Nanobody swaps against a DUF4982 domain-containing protein

The target is a DUF4982 domain-containing protein from Xylanibacter muris.

Target sequence: MPEAGKGKKTPMLHLCSKRFKERIHPETEVKAYTTCKEATLFVNGKKISTQKADSMHRVTWNITLRKGSNSIRVTANGGLQEETLWVLK

Starting nanobody, numbered sequentially along its chain: QVQLVESGGGLVQAGGSLRLSCAASRSDVSVLEMGWYRQAPGKQRELVADIESDGNTNYADSVKGRFTIARDNAKNTAYLQMNSLKPEDTAVYYCNAFIFDGVLLELWGQGTQVTVSS

Co-folded model of the target and the binder:
């Protein structure tokens, strides 16, 4: 349910395509939107890098998935976090 | 207030085509991601296709090569071209979007019936 007006100053973090769990290409883009200055990506528990959000509030990483399960976790300031599991077939 | 306006469903014979549309009711908001889910009777809602603001697309395996999602950012509108339709594509199709207008909002369309007859 949308909560118009609520949280207007509240930081947000959205991980794109989080629900597309079945992947077929090992070379994969991870994209997130955030009102924070930067976000950090973890893959299978390992920190990949911290990236600054661009003028469109986007943060992008290019990664290589391992065959099978890959845990994807994105964090931003203030305890914001999004996570999913992508399975490379 | 922002809403998603859907159109384009209907009844079609197997092998036919339909094009669904989903437009945000305001052009002055940022649409980050748009897509479609579908739900057949007695089934769970499933993701069909989604498109990000930069045009990057994702498809469920069951529709790859048959369905194409596209967007017109000037109109905050997405389109789902559904070709080579099969009876198993019969479902209610729901547009879903994430928009940002000072806060992040998730919106759902009202749903559009697609019926594919054999």
């Amino acid at each position: 349910m949308p909560e118009a007006g609520k949280g207007k100053k509240t930081p947000m973090l959205h991980l794109c395509s989080k629900r597309f769990k079945e992947r077929i290409h090992p070379e994969t883009e991870v994209k997130a939107y955030t009102t924070c200055k930067e976000a950090t990506l973890f893959v299978n528990g390992k920190k990949i890098s911290t990236q600054k959000a661009d003028s469109m509030h986007r943060v992008t990483w290019n990664i290589t998935l391992r065959k099978g399960s890959n845990s994807i976790r994105v964090t931003a300031n203030g305890g914001l976090q999004e996570e999913t599991l992508w399975v490379l077939k | 207030q922002v809403q998603l306006v859907e159109s384009g469903g209907g009844l079609v014979q197997a092998g036919g085509s339909l094009r669904l549309s989903c437009a945000a009711s305001r052009s002055d908001v940022s649409v980050l991601e748009m897509g479609w889910y579908r739900q057949a009777p007695g089934k769970q809602r499933e993701l069909v296709a989604d498109i990000e603001s930069d045009g990057n697309t994702n498809y469920a395996d069951s529709v790859k090569g048959r369905f194409t999602i596209a967007r017109d950012n000037a109109k905050n509108t997405a389109y789902l071209q559904m070709n080579s339709l099969k009876p198993e594509d019969t479902a209610v199709y729901y547009c879903n979007a994430f928009i940002f207008d000072g806060v992040l909002l998730e919106l759902w369309g009202q749903g559009t019936q697609v019926t594919v007859s054999s």

All structures and binding effects here are predictions rather than measurements, and they may be mistaken.

1. Q: What happens with L32->T in CDR1 and G102->W in CDR3? A: The pair is predicted to be harmful. L32 originally rests against the target's Y33, while G102 only grazes target G7. The variant has no reliable pose, and either the shorter threonine or the bulky tryptophan could be responsible.

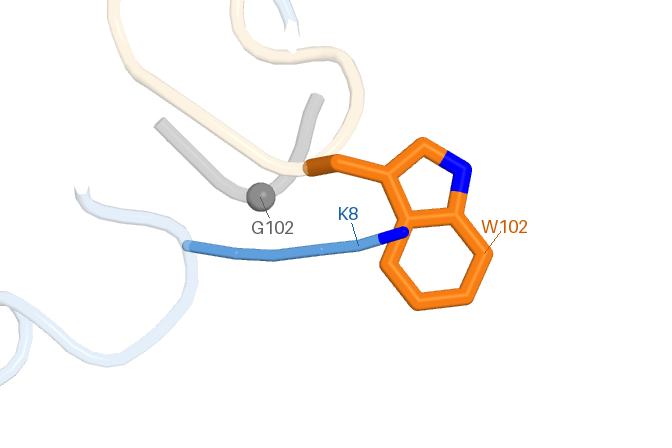
G102->W near target K8, overlaid on the earlier design's pose, with the old side chain gray, the new one orange and target residues blue. Throughout, dashed lines are the polar contacts of just the one model drawn; a bond that most other predictions lack is treated as absent in the text.

2. Q: How does F100->A in CDR3 fare? A: It ranks lower than the starting design. The phenylalanine ring lies against the target's M12 and T35, and alanine's methyl group probably cannot cover that surface. No dependable binding pose emerges.

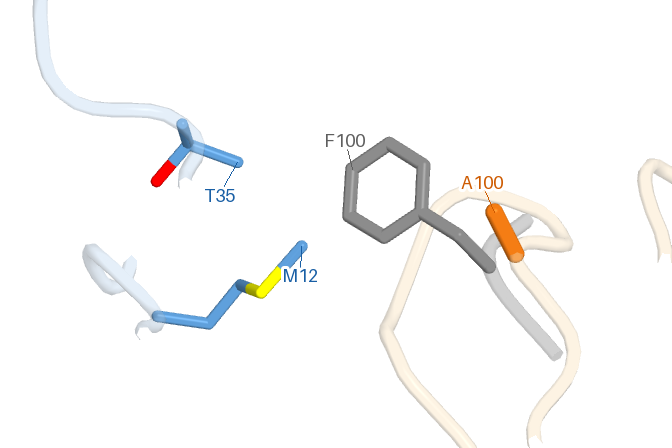
F100->A with target M12 and T35, overlaid on the earlier pose.

3. Q: What about D54->N in CDR2 with E106->G in CDR3? A: The combination is computed to be highly unfavorable. D54 forms salt bridges with the target's K31 and R58, despite the like charge of target E29 nearby, and E106 pairs with target R19. Losing these charge pairs plausibly explains the uncertain pose, though each swap's share is unknown.

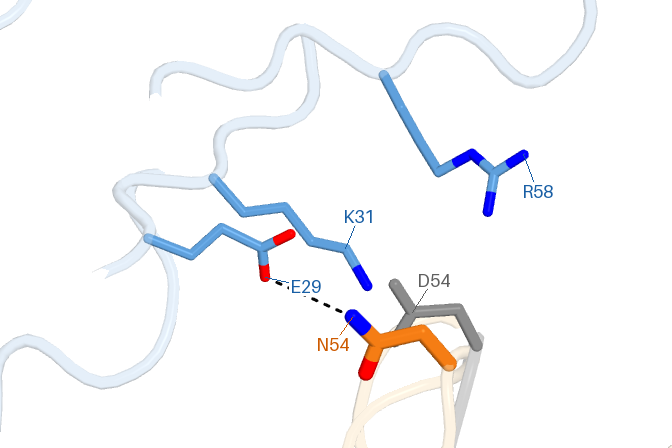
D54->N with target E29, K31 and R58.

4. Q: What does D54->T do? A: It is predicted to be harmful, and the variant cannot be placed with confidence. Neutral threonine would ease any repulsion from the target's E29, but the salt bridges to K31 and R58 appear to matter more.

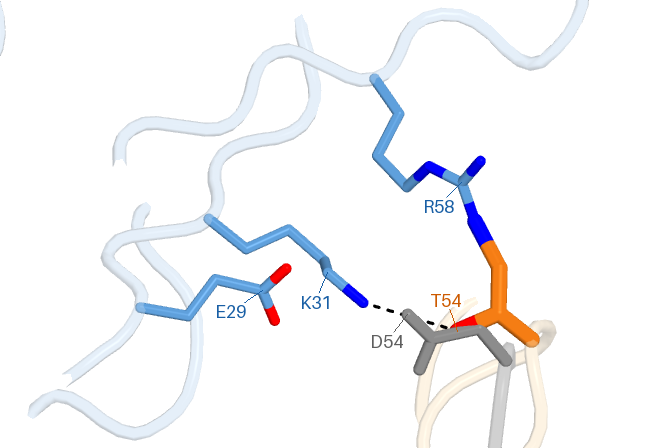
D54->T beside target E29, K31 and R58.

5. Q: How does N58->E in CDR2 compare? A: This variant ranks lower, with no trustworthy pose. N58 hydrogen-bonds to the target's S17 and sits against F20. Glutamate is longer, charged and unable to donate a side-chain hydrogen bond, any of which might spoil that fit.

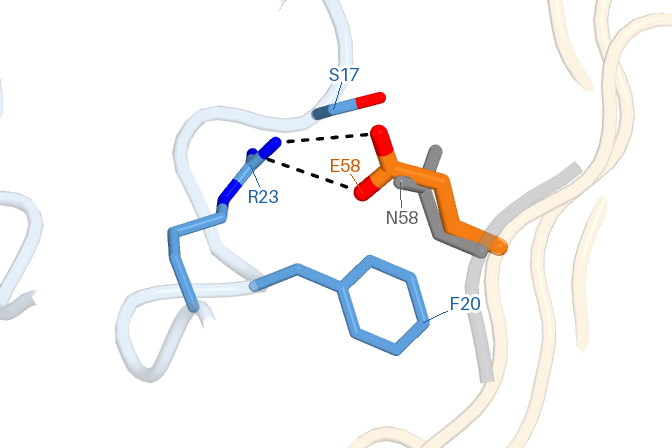
N58->E with target S17, F20 and R23.

6. Q: What follows from F98->N in CDR3? A: The swap is computed to be unfavorable. F98 packs against the ring of the target's H14, and a small polar amide is probably a poor substitute for that broad face. The new pose is uncertain.

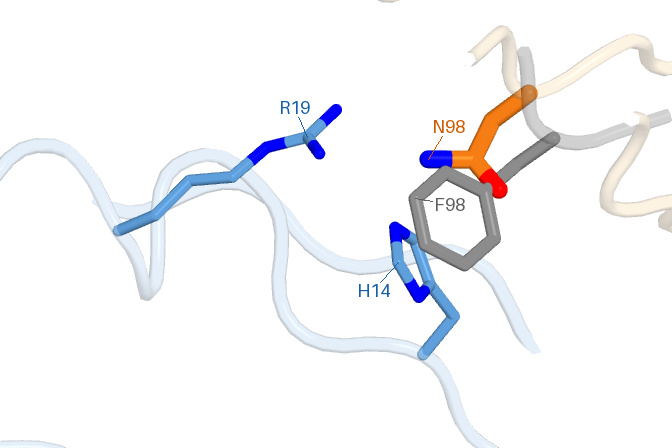
F98->N with target H14 and R19.

7. Q: And F100->R in CDR3? A: It is predicted to be very harmful, leaving no reliable pose. Arginine is large, but it brings a flexible, charged chain where a ring meets the target's M12 and T35. Taken with the alanine variant, this suggests a need for nonpolar bulk.

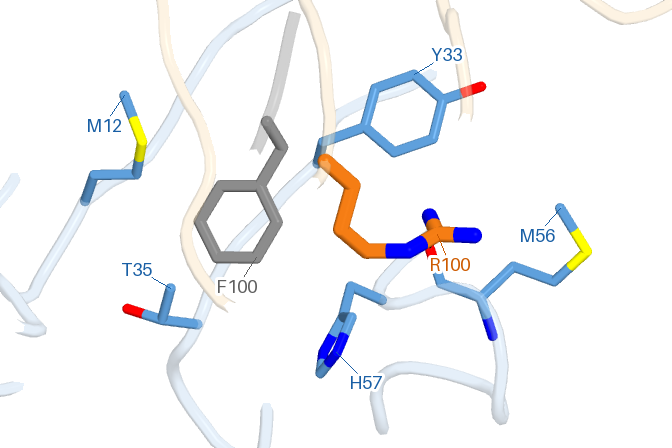
F100->R among target M12, Y33, T35, M56 and H57.

8. Q: What is the effect of D50->V in CDR2? A: It ranks higher and becomes the best design so far. D50 hydrogen-bonds to the target's S17 and lies against F20, whereas valine merely brushes S17. Elsewhere, binder F100 now reaches target K9, and binder G102 gains a backbone hydrogen bond with T10. Removing a charge beside the nonpolar F20 may outweigh the lost bond to S17.

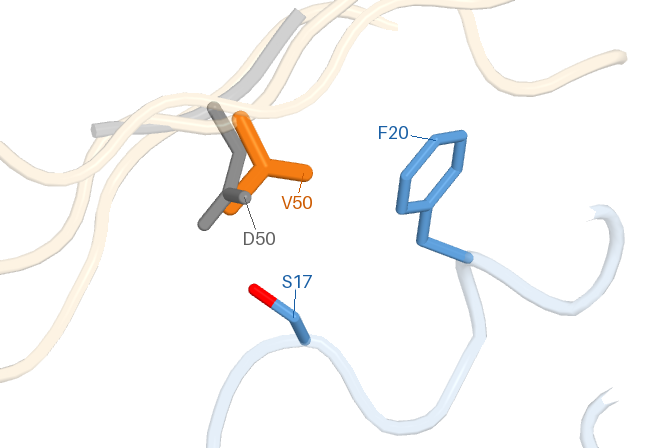
D50->V with target S17 and F20.

9. Q: Does Y59->W in CDR2 change anything? A: It is predicted to be harmless, ranking about level with the best design so far, and is not kept. Either ring only skims the target's F20, so the larger one seems to have little to add.

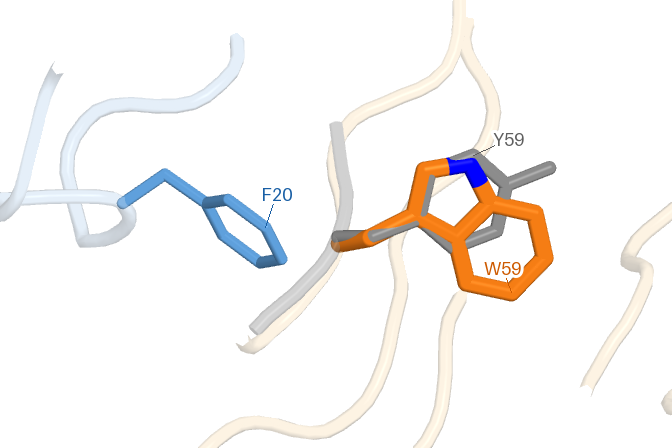
Y59->W near target F20.

10. Q: How does S30->V in CDR1 turn out? A: It ranks far lower, without a dependable pose. S30 has no consistent contact with the target at this stage, so contacts do not explain the drop. Branched valine might disturb the loop's shape.

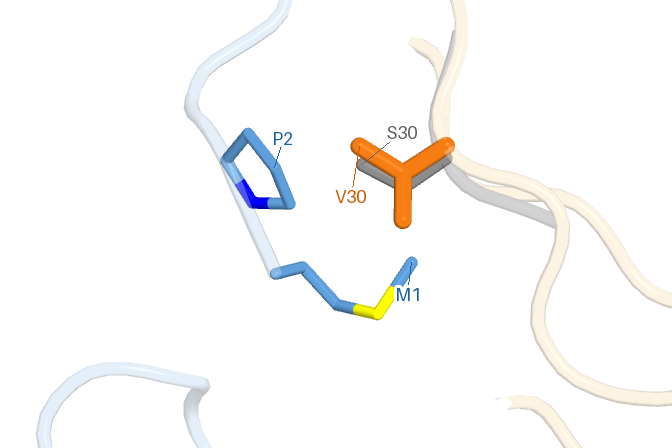
S30->V near target M1 and P2, overlaid on the earlier pose.

11. Q: What comes of V50->T in CDR2 with G102->Y in CDR3? A: The pair is predicted to be helpful, and both swaps are carried forward. T50, like valine, hardly meets the target's S17. Y102 keeps glycine's backbone bond with target T10, adds hydrogen bonding from its backbone to that residue, and packs against K8. Binder L47 settles against target R19, while binder E52 and D54 are no longer close to the like-charged E29. A better anchored CDR3 may contribute, but neither swap can be credited alone.

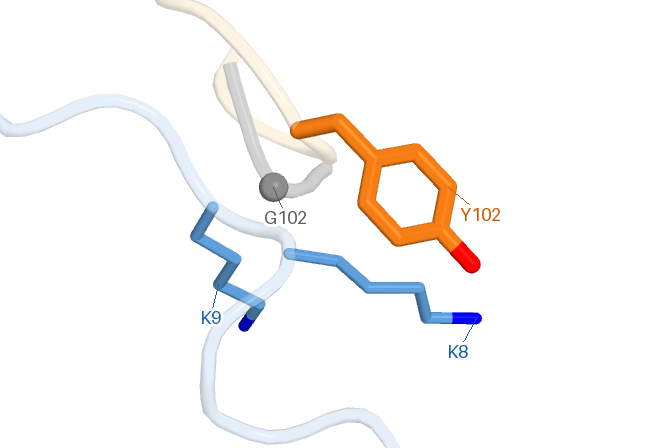
G102->Y with target K8 and K9.

12. Q: What about Y59->L in CDR2 together with F100->I in CDR3? A: The variant ranks far below the best design so far and has no reliable pose. Y59 only grazes the target's F20, while F100 covers K9, M12 and T35. Replacing that flat ring with a branched chain is the likelier cause, although the swaps are not separated.

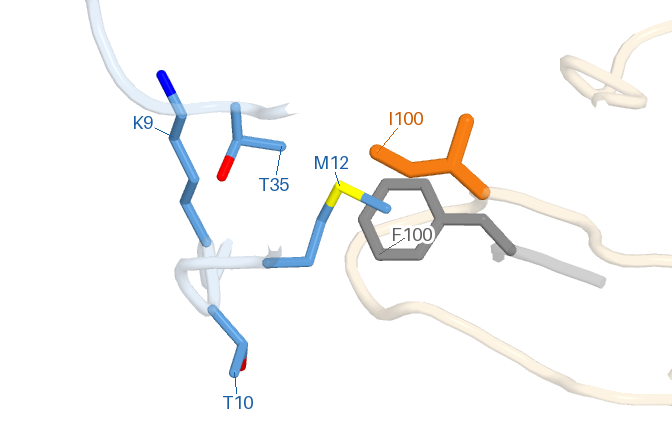
F100->I with target K9, T10, M12 and T35.

13. Q: What does D54->N do on its own? A: It is computed to be strongly unfavorable, and the pose becomes uncertain. Asparagine has nearly the shape of aspartate but cannot form salt bridges with the target's K31 and R58, which points to the negative charge as the key feature.

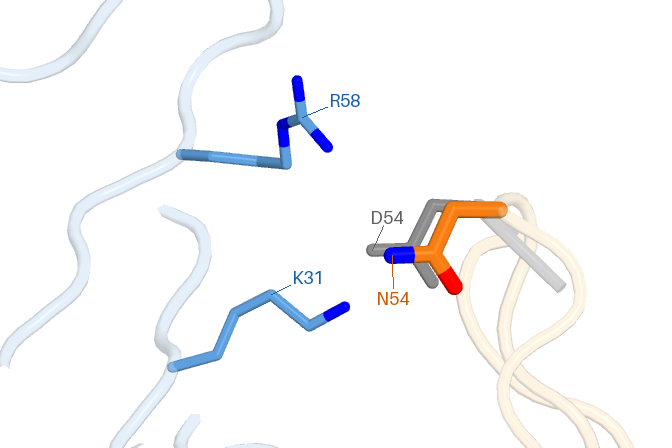
D54->N with target K31 and R58.

14. Q: How does T50->N in CDR2 fare? A: The swap is computed to be favorable and is kept. Where threonine scarcely reaches the target's S17, asparagine hydrogen-bonds to it. Binder L47 and Y102 lose their packing against target R19 and K8, respectively, and binder D54 is again near E29. The amide probably works by restoring the original aspartate's bond without its charge.

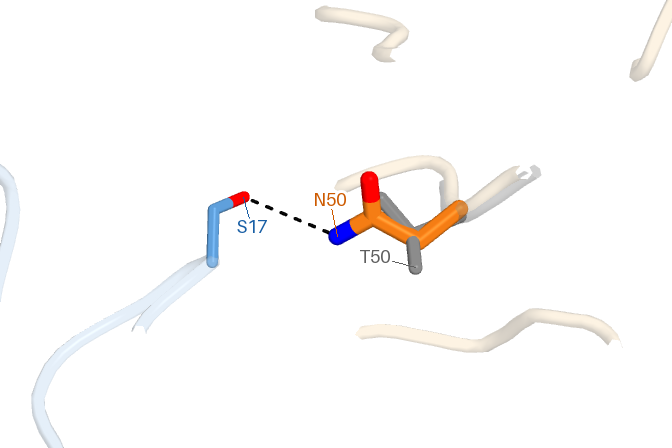
T50->N with target S17.

15. Q: What happens with F98->L in CDR3? A: It is predicted to be very harmful, with no trustworthy pose. Leucine stays nonpolar but lacks a flat ring to lay against the target's H14. Since asparagine also ranks lower here, aromatic shape seems to matter.

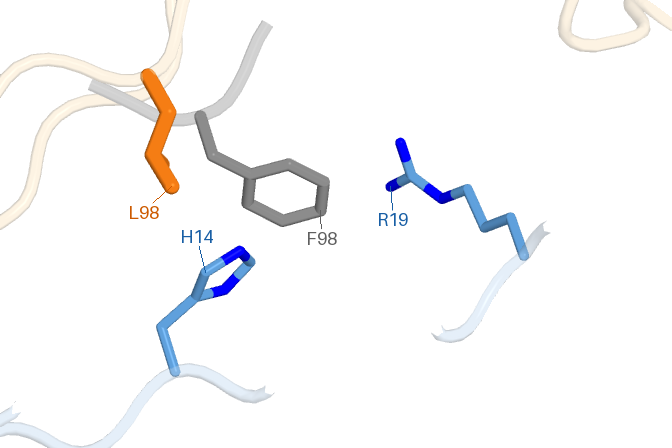
F98->L beside target H14 and R19.

16. Q: And S53->F in CDR2? A: It ranks higher, making this the best design so far. Serine's hydrogen bond to the target's Y33 gives way to ring packing against Y33 and M56. Binder L32 gains contact with target M12 and binder F100 with M1. Binder Y37 loses its hydrogen bond to R19, and D54 is no longer close to E29. Covering more nonpolar surface probably outweighs the lost bonds.

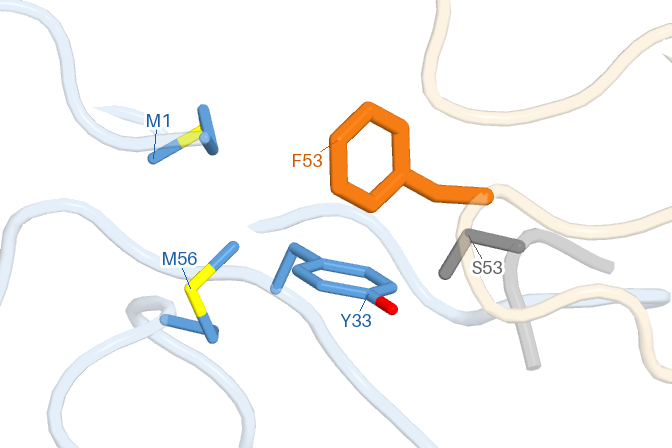
S53->F with target M1, Y33 and M56.

17. Q: What is the result of E33->L in CDR1? A: The variant ranks far lower and cannot be placed confidently. The binder's E33 hydrogen-bonds to the target's H14 and the backbone of S17. Leucine can do neither and would probably leave those polar groups covered but unpaired.

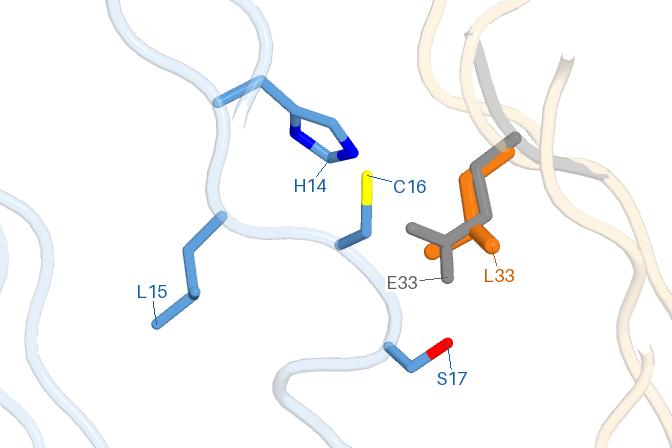
E33->L with target H14, L15, C16 and S17, overlaid on the earlier pose.

18. Q: How does D54->W in CDR2 compare? A: It is computed to be highly unfavorable. Tryptophan spreads across the target's M1, P2, Y33, M56 and R58, but gives up aspartate's packing on K31 and salt bridges to K31 and R58. Binder F53 also loses contact with target Y33, and binder F100 with M1. Broad packing apparently cannot replace the charge.

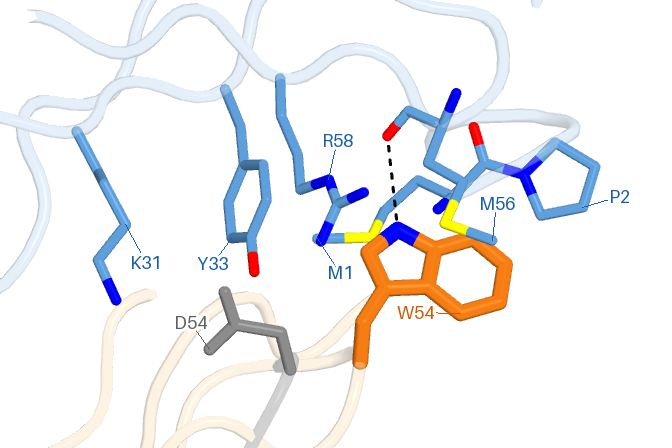
D54->W among target M1, P2, K31, Y33, M56 and R58.

19. Q: What do F53->S in CDR2 and D101->V in CDR3 do together? A: The pair ranks lower and is not kept. Serine recovers its hydrogen bond to the target's Y33 in place of packing against Y33 and M56, and V101 loses aspartate's faint touch on target K9. Binder Y37 bonds to R19 again, but binder L32, D54 and F100 lose packing against M12, K31 and M1, respectively. Undoing the swap from variant 16 could explain the decline, though D101->V may contribute.

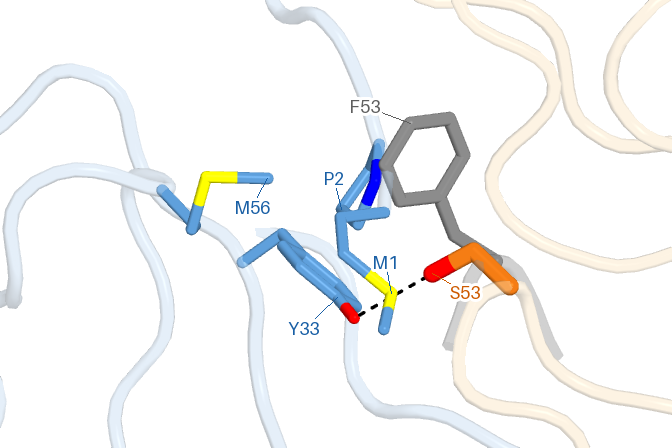
F53->S with target M1, P2, Y33 and M56.

The best design overall is variant 16, which carries D50->N, S53->F and G102->Y. It ranks far higher than the start, and its interface is predicted with confidence.

Final sequence: QVQLVESGGGLVQAGGSLRLSCAASRSDVSVLEMGWYRQAPGKQRELVANIEFDGNTNYADSVKGRFTIARDNAKNTAYLQMNSLKPEDTAVYYCNAFIFDYVLLELWGQGTQVTVSS

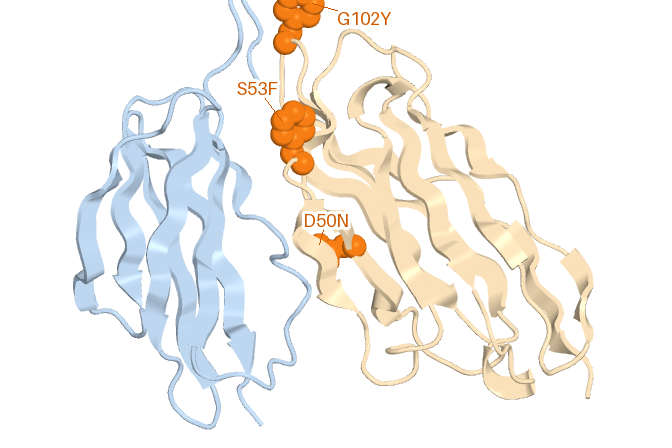
The whole final complex, with the target pale blue, the binder pale orange and side chains that differ from the start as orange spheres.

For this target, the predictions favor aromatic rings on the binder at F98 against target H14, F100 against target M12 and T35, and F53 against target Y33 and M56. They favor a negative charge at binder D54, facing target K31 and R58. Around target H14 and S17, they favor the hydrogen-bonding side chains of binder E33, N50 and N58. Binder L32, Y102 and E106 also contribute contacts, with target Y33, T10 and R19 respectively, but are only changed alongside other swaps, so their individual value is less certain.

The predictions argue against neutralizing binder position 54, even with a large ring, placing acids at 50 or 58, or replacing the rings at 98 and 100 with nonaromatic side chains. They also disfavor leucine at binder position 33 and valine at 30.